Student: What is the target, and where does the binder sit?

Tutor: It is a phosphate transport regulator from Alicyclobacillaceae, possibly just one domain of it. The site lies across helices and mixes many acidic side chains with some nonpolar ones. All the structures and effects on binding discussed here come from computer prediction, and none from laboratory measurement.

Student: Here is the target sequence: MFKKKNRFFDMLVRITENLLNAALVFQDGLKNYRNGDQLFLSIKPYETAGDEYTHQMIRELNATYMTPIDREDILALATKLDQILDGLEAAANRFDMFDIRTIDTFMLDFAANIVHCSGQLEQAMKALQKRNMLEIRQYTVRINQLENEGDKLMRDSIKSLFARTTDPVEIIKLKEVYEMLEEVSDSCEEAAQVLESIVMTNA

And here is the starting antibody Fv: VH: QVQLQQSGSEMARPGASVKLPCKASGDEFTFLKDHWVKQRHGHGPEWIGNIRNKSGRANYAEKFKNKVTLTVDRSSRTVYMHLSRLTSEDSAVYYCTRKDLHERKSYWGQGTSLTVSS VL: DILMTQTPLSLPVSLGDQASISCRSSQNLRFFLRRRQLEWYLQRPGQSPKLLIYKFSFTASGVPDRFSGSGSGTDFTLKISRVEAEDLGIYYCFQRLKRRSTFGGGTKLEIK

A model of the two together, with the target as the first chain:
Amino acid sequence: MFKKKNRFFDMLVRITENLLNAALVFQDGLKNYRNGDQLFLSIKPYETAGDEYTHQMIRELNATYMTPIDREDILALATKLDQILDGLEAAANRFDMFDIRTIDTFMLDFAANIVHCSGQLEQAMKALQKRNMLEIRQYTVRINQLENEGDKLMRDSIKSLFARTTDPVEIIKLKEVYEMLEEVSDSCEEAAQVLESIVMTNA
Amino acid sequence: QVQLQQSGSEMARPGASVKLPCKASGDEFTFLKDHWVKQRHGHGPEWIGNIRNKSGRANYAEKFKNKVTLTVDRSSRTVYMHLSRLTSEDSAVYYCTRKDLHERKSYWGQGTSLTVSS
Amino acid sequence: DILMTQTPLSLPVSLGDQASISCRSSQNLRFFLRRRQLEWYLQRPGQSPKLLIYKFSFTASGVPDRFSGSGSGTDFTLKISRVEAEDLGIYYCFQRLKRRSTFGGGTKLEIK
């Protein structure tokens, strides 16, 4: 028998699709980089849309007595997904604030990692929408692996930074940029951990 | 349930360093962040910083960046707060705390009372 | 850093009264609802703080429904519909951001 469509799952998929699109725009913005202002402005519409979807989710949760999974789990997923997007916007803002003039391979590798994490989250949310709990686990495993890669990338970026410059202003700027980009990957794993908890509860 | 075990009292001399443990028991260690809070007698709490237990990466409030270092020993499930160049202003109760994955529950250690006196 | 200003500093009550405690942030928290979170804590004498409200208005696990949080933007309120003896202590609002967090100065709820 077909499972009933549920608007909360539809909203979670929509939030996650918006996140993936923002990640793709961020990656393209680094590949075709003009300046930090243009990068930040390119992300702003996705943050605005994500904010609206999340407010809509909260209003619907407050107006609905019965939910398909625990309402706390729905709120946690929406919150973690929004934290990823907010972190991406905050990272983009640093390119403008610090007047970043050149894009290095670490920045591009972080962007690719974030795109991959966001893609796995989108697949996981679609699997949740179908109530396929076993399928969700394959995506959360991949996100954990991608976050481990992000941790390694962070370590390598800091080693390279200190090896290539002693200018303390440059170190402060680039260290913060790398740290913020890695935090986006870490936020993706946090969302994956909520999904694993949901699988344990509902499988 | 998560329990956070801290030392009860610590004494130190001005200029010294101290290392305050927070040992976790229970399920969710590697997924979570531990936060540290300073509370001087008769004052409100101050957020010091946090540490991600999986990676060991930490964030600090500006006031504490040059005073505090957070580290984690995953094998013993213990987070350490390192305080350096102690002064009498560092005399306080220090709490470690964490949230569950859904952020609906807050677990707090009993606090470590640090006394810095000459 | 975001400053969190609480009023009143002290709130004398009788058991069974309603109580209302205010918290004001120096910056708008609503715009970053998902990133900047507002929480309320109770600290009883000799105890560590206890979470009452998370994400602005949601009641924490095990907290009685007589506690409610409301507000948006820069102005937030914790209400207690019927004060019980166990509710006495100091109440703190707390804004939580992934990289930086700030406590309010506190409001002492005490018996007249």
């Amino acid at each position: 028998m077909f499972k009933k469509k549920n608007r909360f799952f539809d909203m979670l998929v929509r939030i996650t699709e918006n996140l993936l699109n923002a990640a793709l725009v961020f990656q393209d913005g680094l590949k075709n980089y003009r300046n930090g202002d243009q990068l930040f402005l390119s992300i702003k519409p996705y943050e605005t849309a994500g904010d609206e979807y999340t407010h809509q989710m909260i209003r619907e949760l407050n107006a609905t007595y019965m939910t398909p999974i625990d309402r706390e789990d729905i709120l946690a997923l929406a919150t973690k997904l929004d934290q990823i997007l907010d972190g991406l916007e905050a990272a983009a803002n640093r390119f403008d604030m610090f007047d970043i003039r050149t894009i290095d391979t670490f920045m591009l590798d972080f962007a690719a990692n974030i795109v991959h994490c966001s893609g796995q989250l989108e697949q996981a949310m679609k699997a949740l929408q179908k109530r396929n709990m076993l399928e969700i686990r394959q995506y959360t495993v991949r996100i954990n692996q991608l976050e481990n890669e992000g941790d390694k990338l962070m370590r390598d970026s800091i080693k390279s930074l200190f090896a290539r410059t002693t200018d303390p202003v440059e170190i402060i700027k680039l260290k913060e940029v790398y740290e913020m980009l890695e935090e986006v990957s870490d936020s993706c794993e946090e969302a994956a951990q909520v999904l694993e908890s949901i699988v344990m509860t509902n499988a | 349930q998560v329990q956070l075990q801290q030392s009860g009292s610590e004494m130190a001399r001005p200029g010294a360093s101290v290392k305050l443990p927070c040992k976790a028991s229970g399920d969710e260690f590697t997924f979570l962040k531990d936060h540290w809070v300073k509370q001087r007698h008769g004052h409100g709490p101050e957020w010091i910083g946090n540490i991600r237990n999986k990676s060991g990466r930490a964030n600090y409030a500006e006031k504490f960046k040059n005073k505090v270092t957070l580290t984690v020993d995953r094998s013993s499930r213990t987070v350490y707060m390192h305080l350096s160049r102690l002064t009498s202003e560092d005399s306080a109760v220090y709490y470690c705390t964490r949230k569950d994955l859904h952020e609906r529950k807050s677990y707090w250690g009993q606090g470590t009372s640090l006394t810095v006196s000459s | 850093d975001i400053l969190m200003t609480q009023t009143p500093l002290s709130l004398p009550v009788s058991l069974g009264d309603q109580a209302s405690i205010s918290c004001r942030s120096s910056q708008n928290l609503r715009f970053f609802l998902r990133r900047r979170q507002l929480e309320w804590y109770l600290q009883r004498p000799g105890q560590s703080p206890k979470l009452l409200i998370y994400k602005f208005s949601f009641t924490a696990s095990g907290v009685p429904d007589r506690f409610s949080g409301s507000g948006s933007g820069t102005d937030f309120t914790l209400k207690i519909s019927r004060v019980e003896a166990e509710d006495l202590g100091i109440y703190y609002c707390f804004q939580r951001l992934k990289r930086r967090s700030t406590f309010g100065g506190g409001t002492k709820l005490e018996i007249k």

How are residues labelled?

Tutor: H: and L: mark the binder's heavy and light chains, each numbered sequentially, and target residues have no prefix. Each mutant is compared with the parent sequence, the best design so far.

Student: H:Phe31, in CDR-H1, rests against Gln193. What does H:Phe31Leu do?

Tutor: The modelled interface deteriorates sharply, and no reliable binding arrangement emerges. Leucine keeps the nonpolar character, so the ring's broad surface may be what matters in this setting.

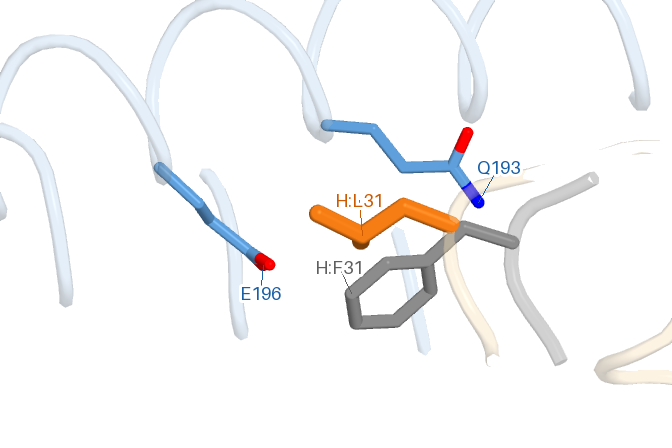
H:Phe31Leu near Gln193 and Glu196, with the old side chain gray, the new one orange and target residues blue. The close-ups each come from a single predicted structure, whose polar contacts are dashed; the text follows the consensus of the predictions, so the two can differ.

Student: The framework residue L:Tyr54 only grazes Glu72 and Leu75. What about L:Tyr54Arg?

Tutor: That mutant probably ranks lower, so the parent sequence stays. The arginine forms a salt bridge with Glu72, but H:Arg104 already pairs with that residue. A further charge may add little, and may suit Leu75 less than a ring does.

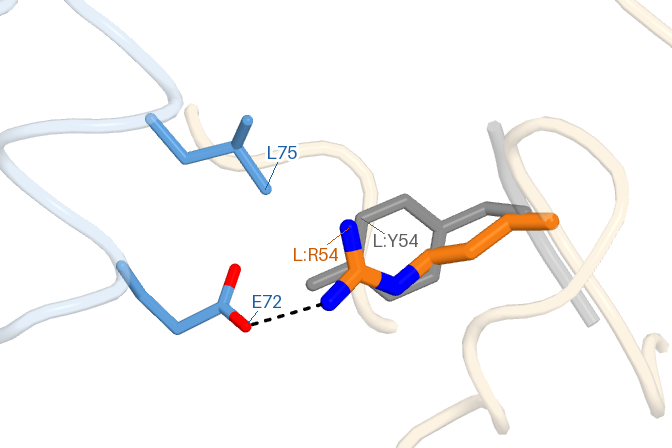
L:Tyr54Arg with Glu72 and Leu75.

Student: H:Asn59, in CDR-H2, has no lasting contact with the target. How does H:Asn59Glu fare?

Tutor: It ranks far lower, and the prediction cannot place the binder with confidence. A negative charge near Glu183 and its acidic neighbors is plausibly repelled.

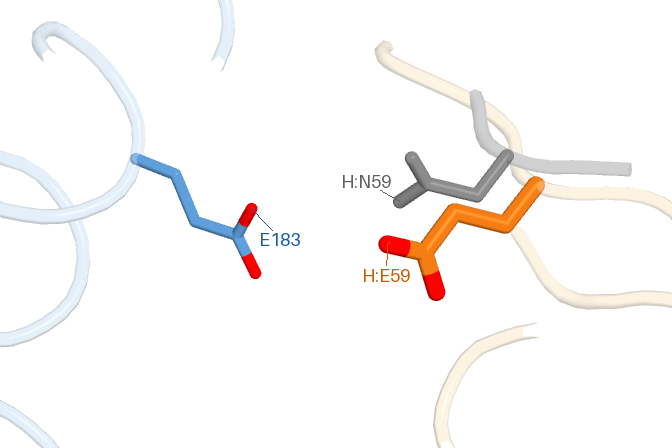
H:Asn59Glu with Glu183.

Student: L:Arg34, in CDR-L1, just brushes Glu47. What happens with L:Arg34Ser?

Tutor: The modelled interface improves greatly, and this becomes the parent sequence. The serine nestles against Asp82 and Gln83, hydrogen bonding to Asp82 through both side chain and backbone. The binder shifts: H:Arg52 gains a salt bridge with Glu183, while Lys80 trades its bridge with H:Glu103 for packing and a backbone hydrogen bond with H:Leu101. A small polar residue seems to let the loop settle closer than arginine allows.

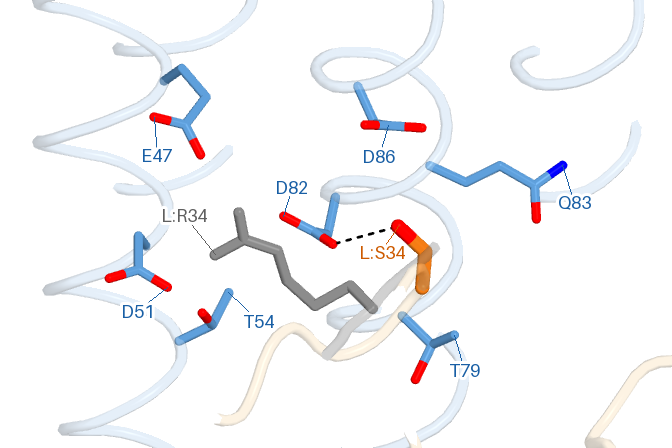
L:Arg34Ser with Glu47, Asp82, Gln83 and neighboring target residues.

Student: H:Phe31 now lies against Asp186, Glu189, Glu190 and Gln193. What does H:Phe31Leu do in this setting?

Tutor: It is far inferior by the score, again without a dependable placement. The smaller side chain alone apparently cannot replace the ring along this helix.

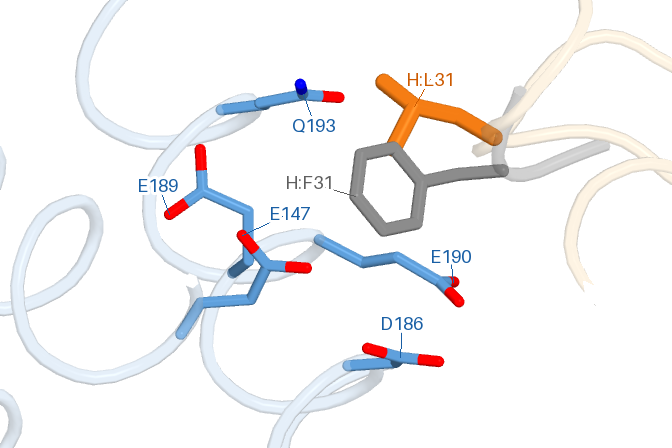
H:Phe31Leu laid onto the parent's pose, with Asp186, Glu189, Glu190 and Gln193.

Student: H:Arg57, in CDR-H2, lies against Glu179 and Glu183 and forms salt bridges with them. L:Phe31, in CDR-L1, makes a backbone hydrogen bond to His55. What if H:Arg57Tyr and L:Phe31Gly come together?

Tutor: The mutant ranks much lower. The tyrosine touches Glu179 but cannot form salt bridges, and the glycine has no stable contact. The binder moves, restoring the H:Glu103 bridge to Lys80 but losing packing elsewhere, including L:Leu33 against Thr54. Lost charge pairing or a floppier loop could be responsible; the two changes cannot be separated here.

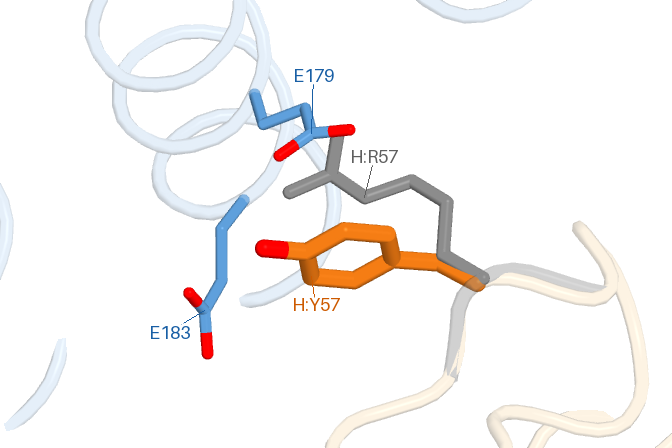
H:Arg57Tyr with Glu179 and Glu183, the parent laid onto the new pose.

Student: L:Arg35, in CDR-L1, pairs with Glu47, Asp86 and Glu89, and H:Phe31 still lies along its helix. How about H:Phe31Leu with L:Arg35Lys?

Tutor: The modelled interface deteriorates badly. The leucine reaches only Gln193, while the lysine keeps the Glu47 bridge and merely rests against Asp86. H:Arg57 gains a bridge to Glu176, and H:Leu101 leaves Glu190. Since H:Phe31Leu is already costly alone, we cannot assign blame to the lysine.

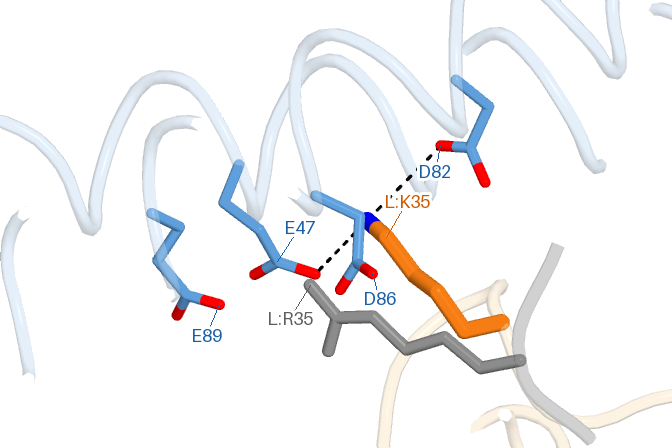
L:Arg35Lys with Glu47, Asp82, Asp86 and Glu89.

Student: Next to H:Phe31, with those same contacts, H:Leu32 makes no consistent contact. What comes of H:Phe31Leu with H:Leu32Arg?

Tutor: This pair is superior by the score, and both changes are carried forward. H:Leu31 now lies against Asp186, Glu189 and Glu190, while H:Arg32 lightly touches Glu190 and Gln193. L:Ser34 gains a hydrogen bond to Asp51 but loses its backbone bond to Asp82, and H:Leu101 loses some packing.

H:Phe31Leu alone ranks far lower on the same parent, so the arginine makes the difference, perhaps by drawing the loop toward the acidic helix. Whether the leucine helps is unknown, since the arginine is not tried without it.

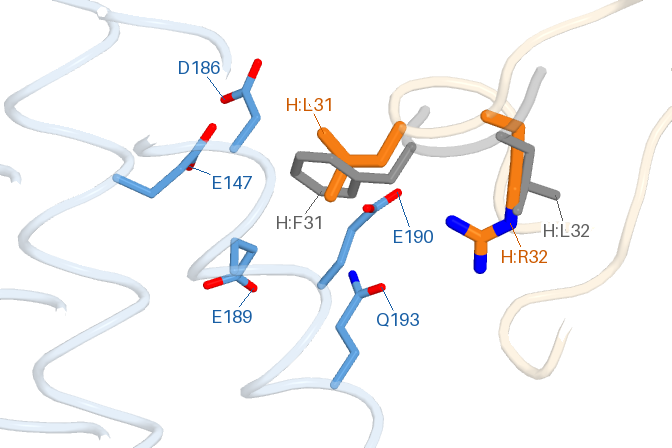
H:Phe31Leu and H:Leu32Arg with Asp186, Glu189, Glu190 and Gln193.

Student: In this parent, L:Phe31 has no persistent target contact. What about L:Phe31Leu?

Tutor: It ranks lower. The leucine has no persistent contact either, so the contacts do not explain the result.

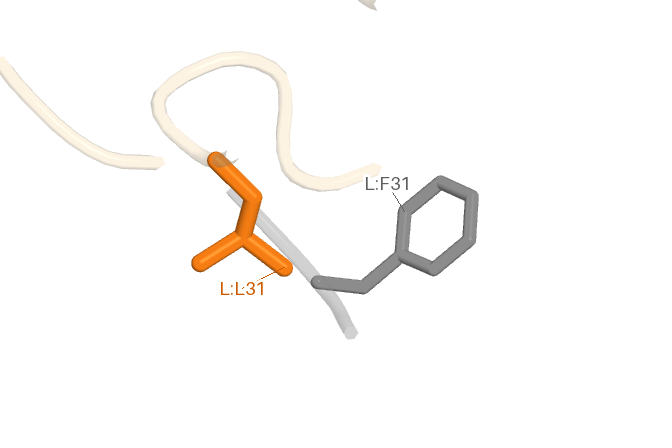
L:Phe31Leu, the parent laid onto the new pose, with no target residue close enough to draw.

Student: L:Arg35 now forms salt bridges with Glu47, Asp82 and Asp86, and hydrogen bonds to the backbone of Asp82. What does L:Arg35Asn do?

Tutor: By the score, it is greatly inferior. The asparagine loses hold of the target and the binder shifts. New bridges form, from H:Arg57 to Glu182 and from L:Arg99 to Glu183, but H:Leu31 leaves Asp186 and Glu190. A short, neutral side chain probably cannot anchor the loop in this acidic cluster.

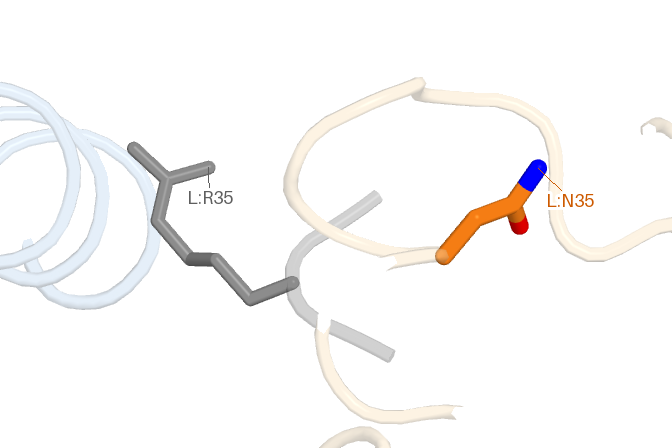
L:Arg35Asn, the parent laid onto the new pose, with no target residue near enough to show.

Student: H:Glu103, in CDR-H3, skims Thr79, Lys80 and Gln83, and L:Leu33, in CDR-L1, sits against Glu47. How do H:Glu103Lys and L:Leu33Phe fare together?

Tutor: They rank far lower, with no trustworthy arrangement of the complex. The lysine might repel Lys80, or the ring might crowd its surroundings, but neither change is isolated.

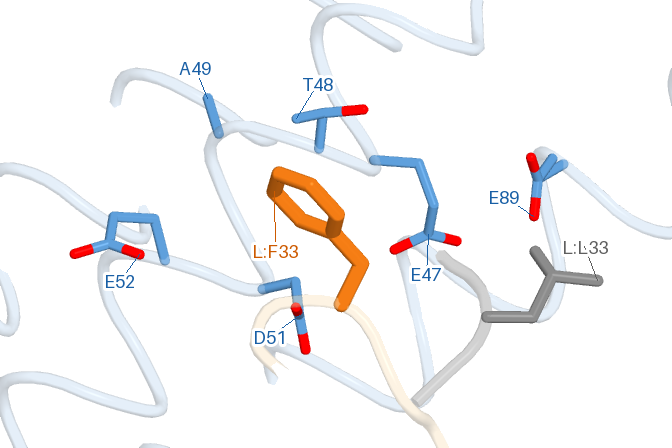
L:Leu33Phe laid onto the parent's pose, with Glu47, Asp51, Glu89 and nearby target residues.

Student: H:His102, in CDR-H3, touches Glu72 and Ala76 and hydrogen bonds to Asp73. What about H:His102Lys?

Tutor: The modelled interface improves, giving a new parent sequence. The lysine forms a salt bridge with Asp73, stays against Ala76 and hydrogen bonds to Ser197. Its reach and dependable positive charge likely suit this spot better than a mostly neutral histidine. H:Leu101 also regains Glu190, L:Phe32 meets Asp51 and L:Leu33 meets Ala78, though L:Ser34 loses its bond to Asp51.

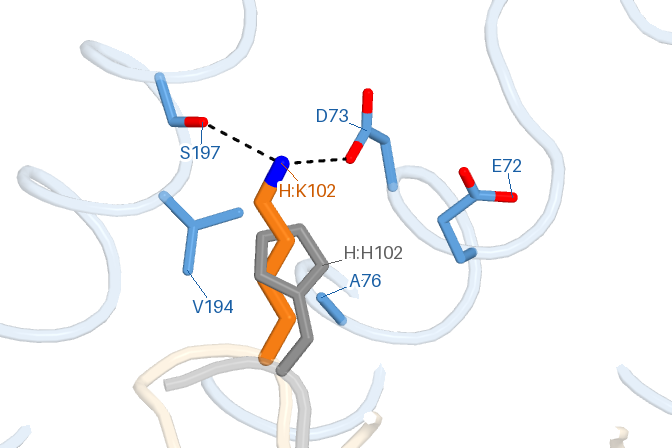
H:His102Lys with Glu72, Asp73, Ala76, Val194 and Ser197.

Student: L:Arg35 now pairs with Glu47, Asp51, Asp86 and Glu89. What does L:Arg35Lys do by itself?

Tutor: The ranking is essentially unchanged, and the parent sequence keeps its arginine. The lysine bridges to Glu47 and Asp51 and lies against Asp86. Set beside the asparagine result, this suggests that a long, positive side chain matters more than the exact set of salt bridges.

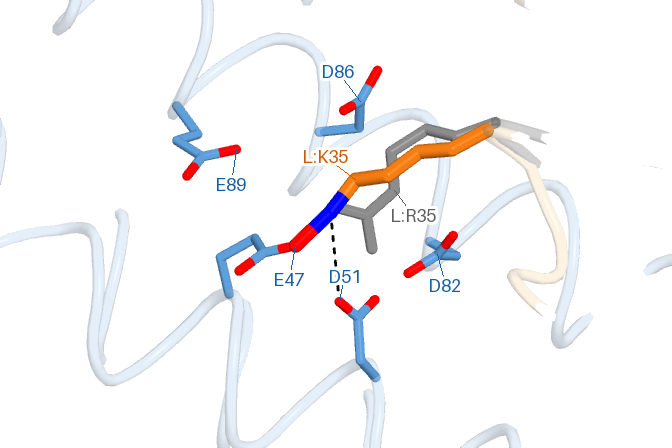
L:Arg35Lys with Glu47, Asp51, Asp82, Asp86 and Glu89.

Student: H:Arg32 has a salt bridge with Glu190 in this parent. What happens with H:Arg32His?

Tutor: The modelled interface deteriorates markedly. The histidine makes no lasting contact, and H:Leu31 comes away from Asp186, Glu189 and Glu190. This fits the idea that the arginine holds the neighboring leucine against the helix.

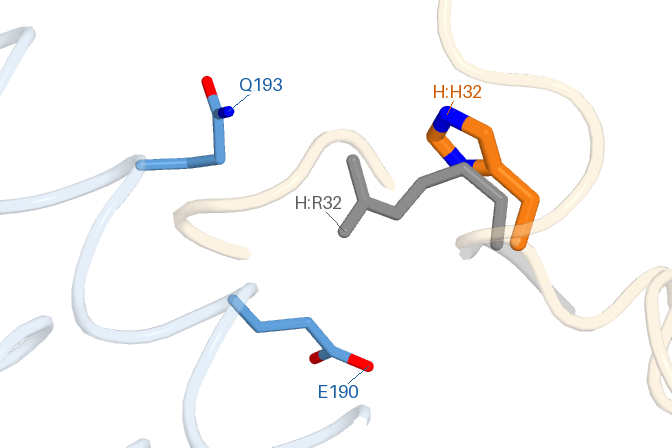
H:Arg32His with Glu190 and Gln193.

Student: Which design is best overall?

Tutor: The one carrying L:Arg34Ser, H:Phe31Leu, H:Leu32Arg and H:His102Lys. It ranks far higher than the start, and its interface is predicted with confidence, though whether it really binds is unknown.

Its sequence is: VH: QVQLQQSGSEMARPGASVKLPCKASGDEFTLRKDHWVKQRHGHGPEWIGNIRNKSGRANYAEKFKNKVTLTVDRSSRTVYMHLSRLTSEDSAVYYCTRKDLKERKSYWGQGTSLTVSS VL: DILMTQTPLSLPVSLGDQASISCRSSQNLRFFLSRRQLEWYLQRPGQSPKLLIYKFSFTASGVPDRFSGSGSGTDFTLKISRVEAEDLGIYYCFQRLKRRSTFGGGTKLEIK

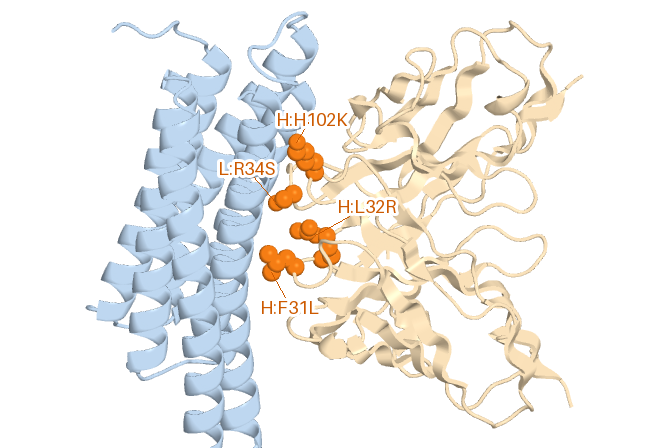
The whole final complex, with the target pale blue, the binder pale orange and the side chains that differ from the start as orange spheres.

Student: So what does this target want from a binder?

Tutor: The predictions favor long, positive side chains facing its acidic groups: arginine at H:32 for Glu190, lysine at H:102 for Asp73, and arginine or lysine at L:35 for the cluster around Glu47 and Asp86. At L:34 they favor a small hydrogen-bonding residue beside Asp82, so positive charge is not an advantage everywhere.

H:Arg52, H:Lys54, H:Arg57 and H:Arg104 supply further salt bridges, while L:Leu33 and L:Phe58 cover nonpolar ground around Ile58 and H:Leu101 meets Val194, though none of these is changed on its own. The predictions disfavor an acid at H:59, a short neutral residue at L:35, histidine at H:32, leucine at L:31 and probably arginine at L:54. At H:31, they accept leucine in place of phenylalanine only with arginine beside it.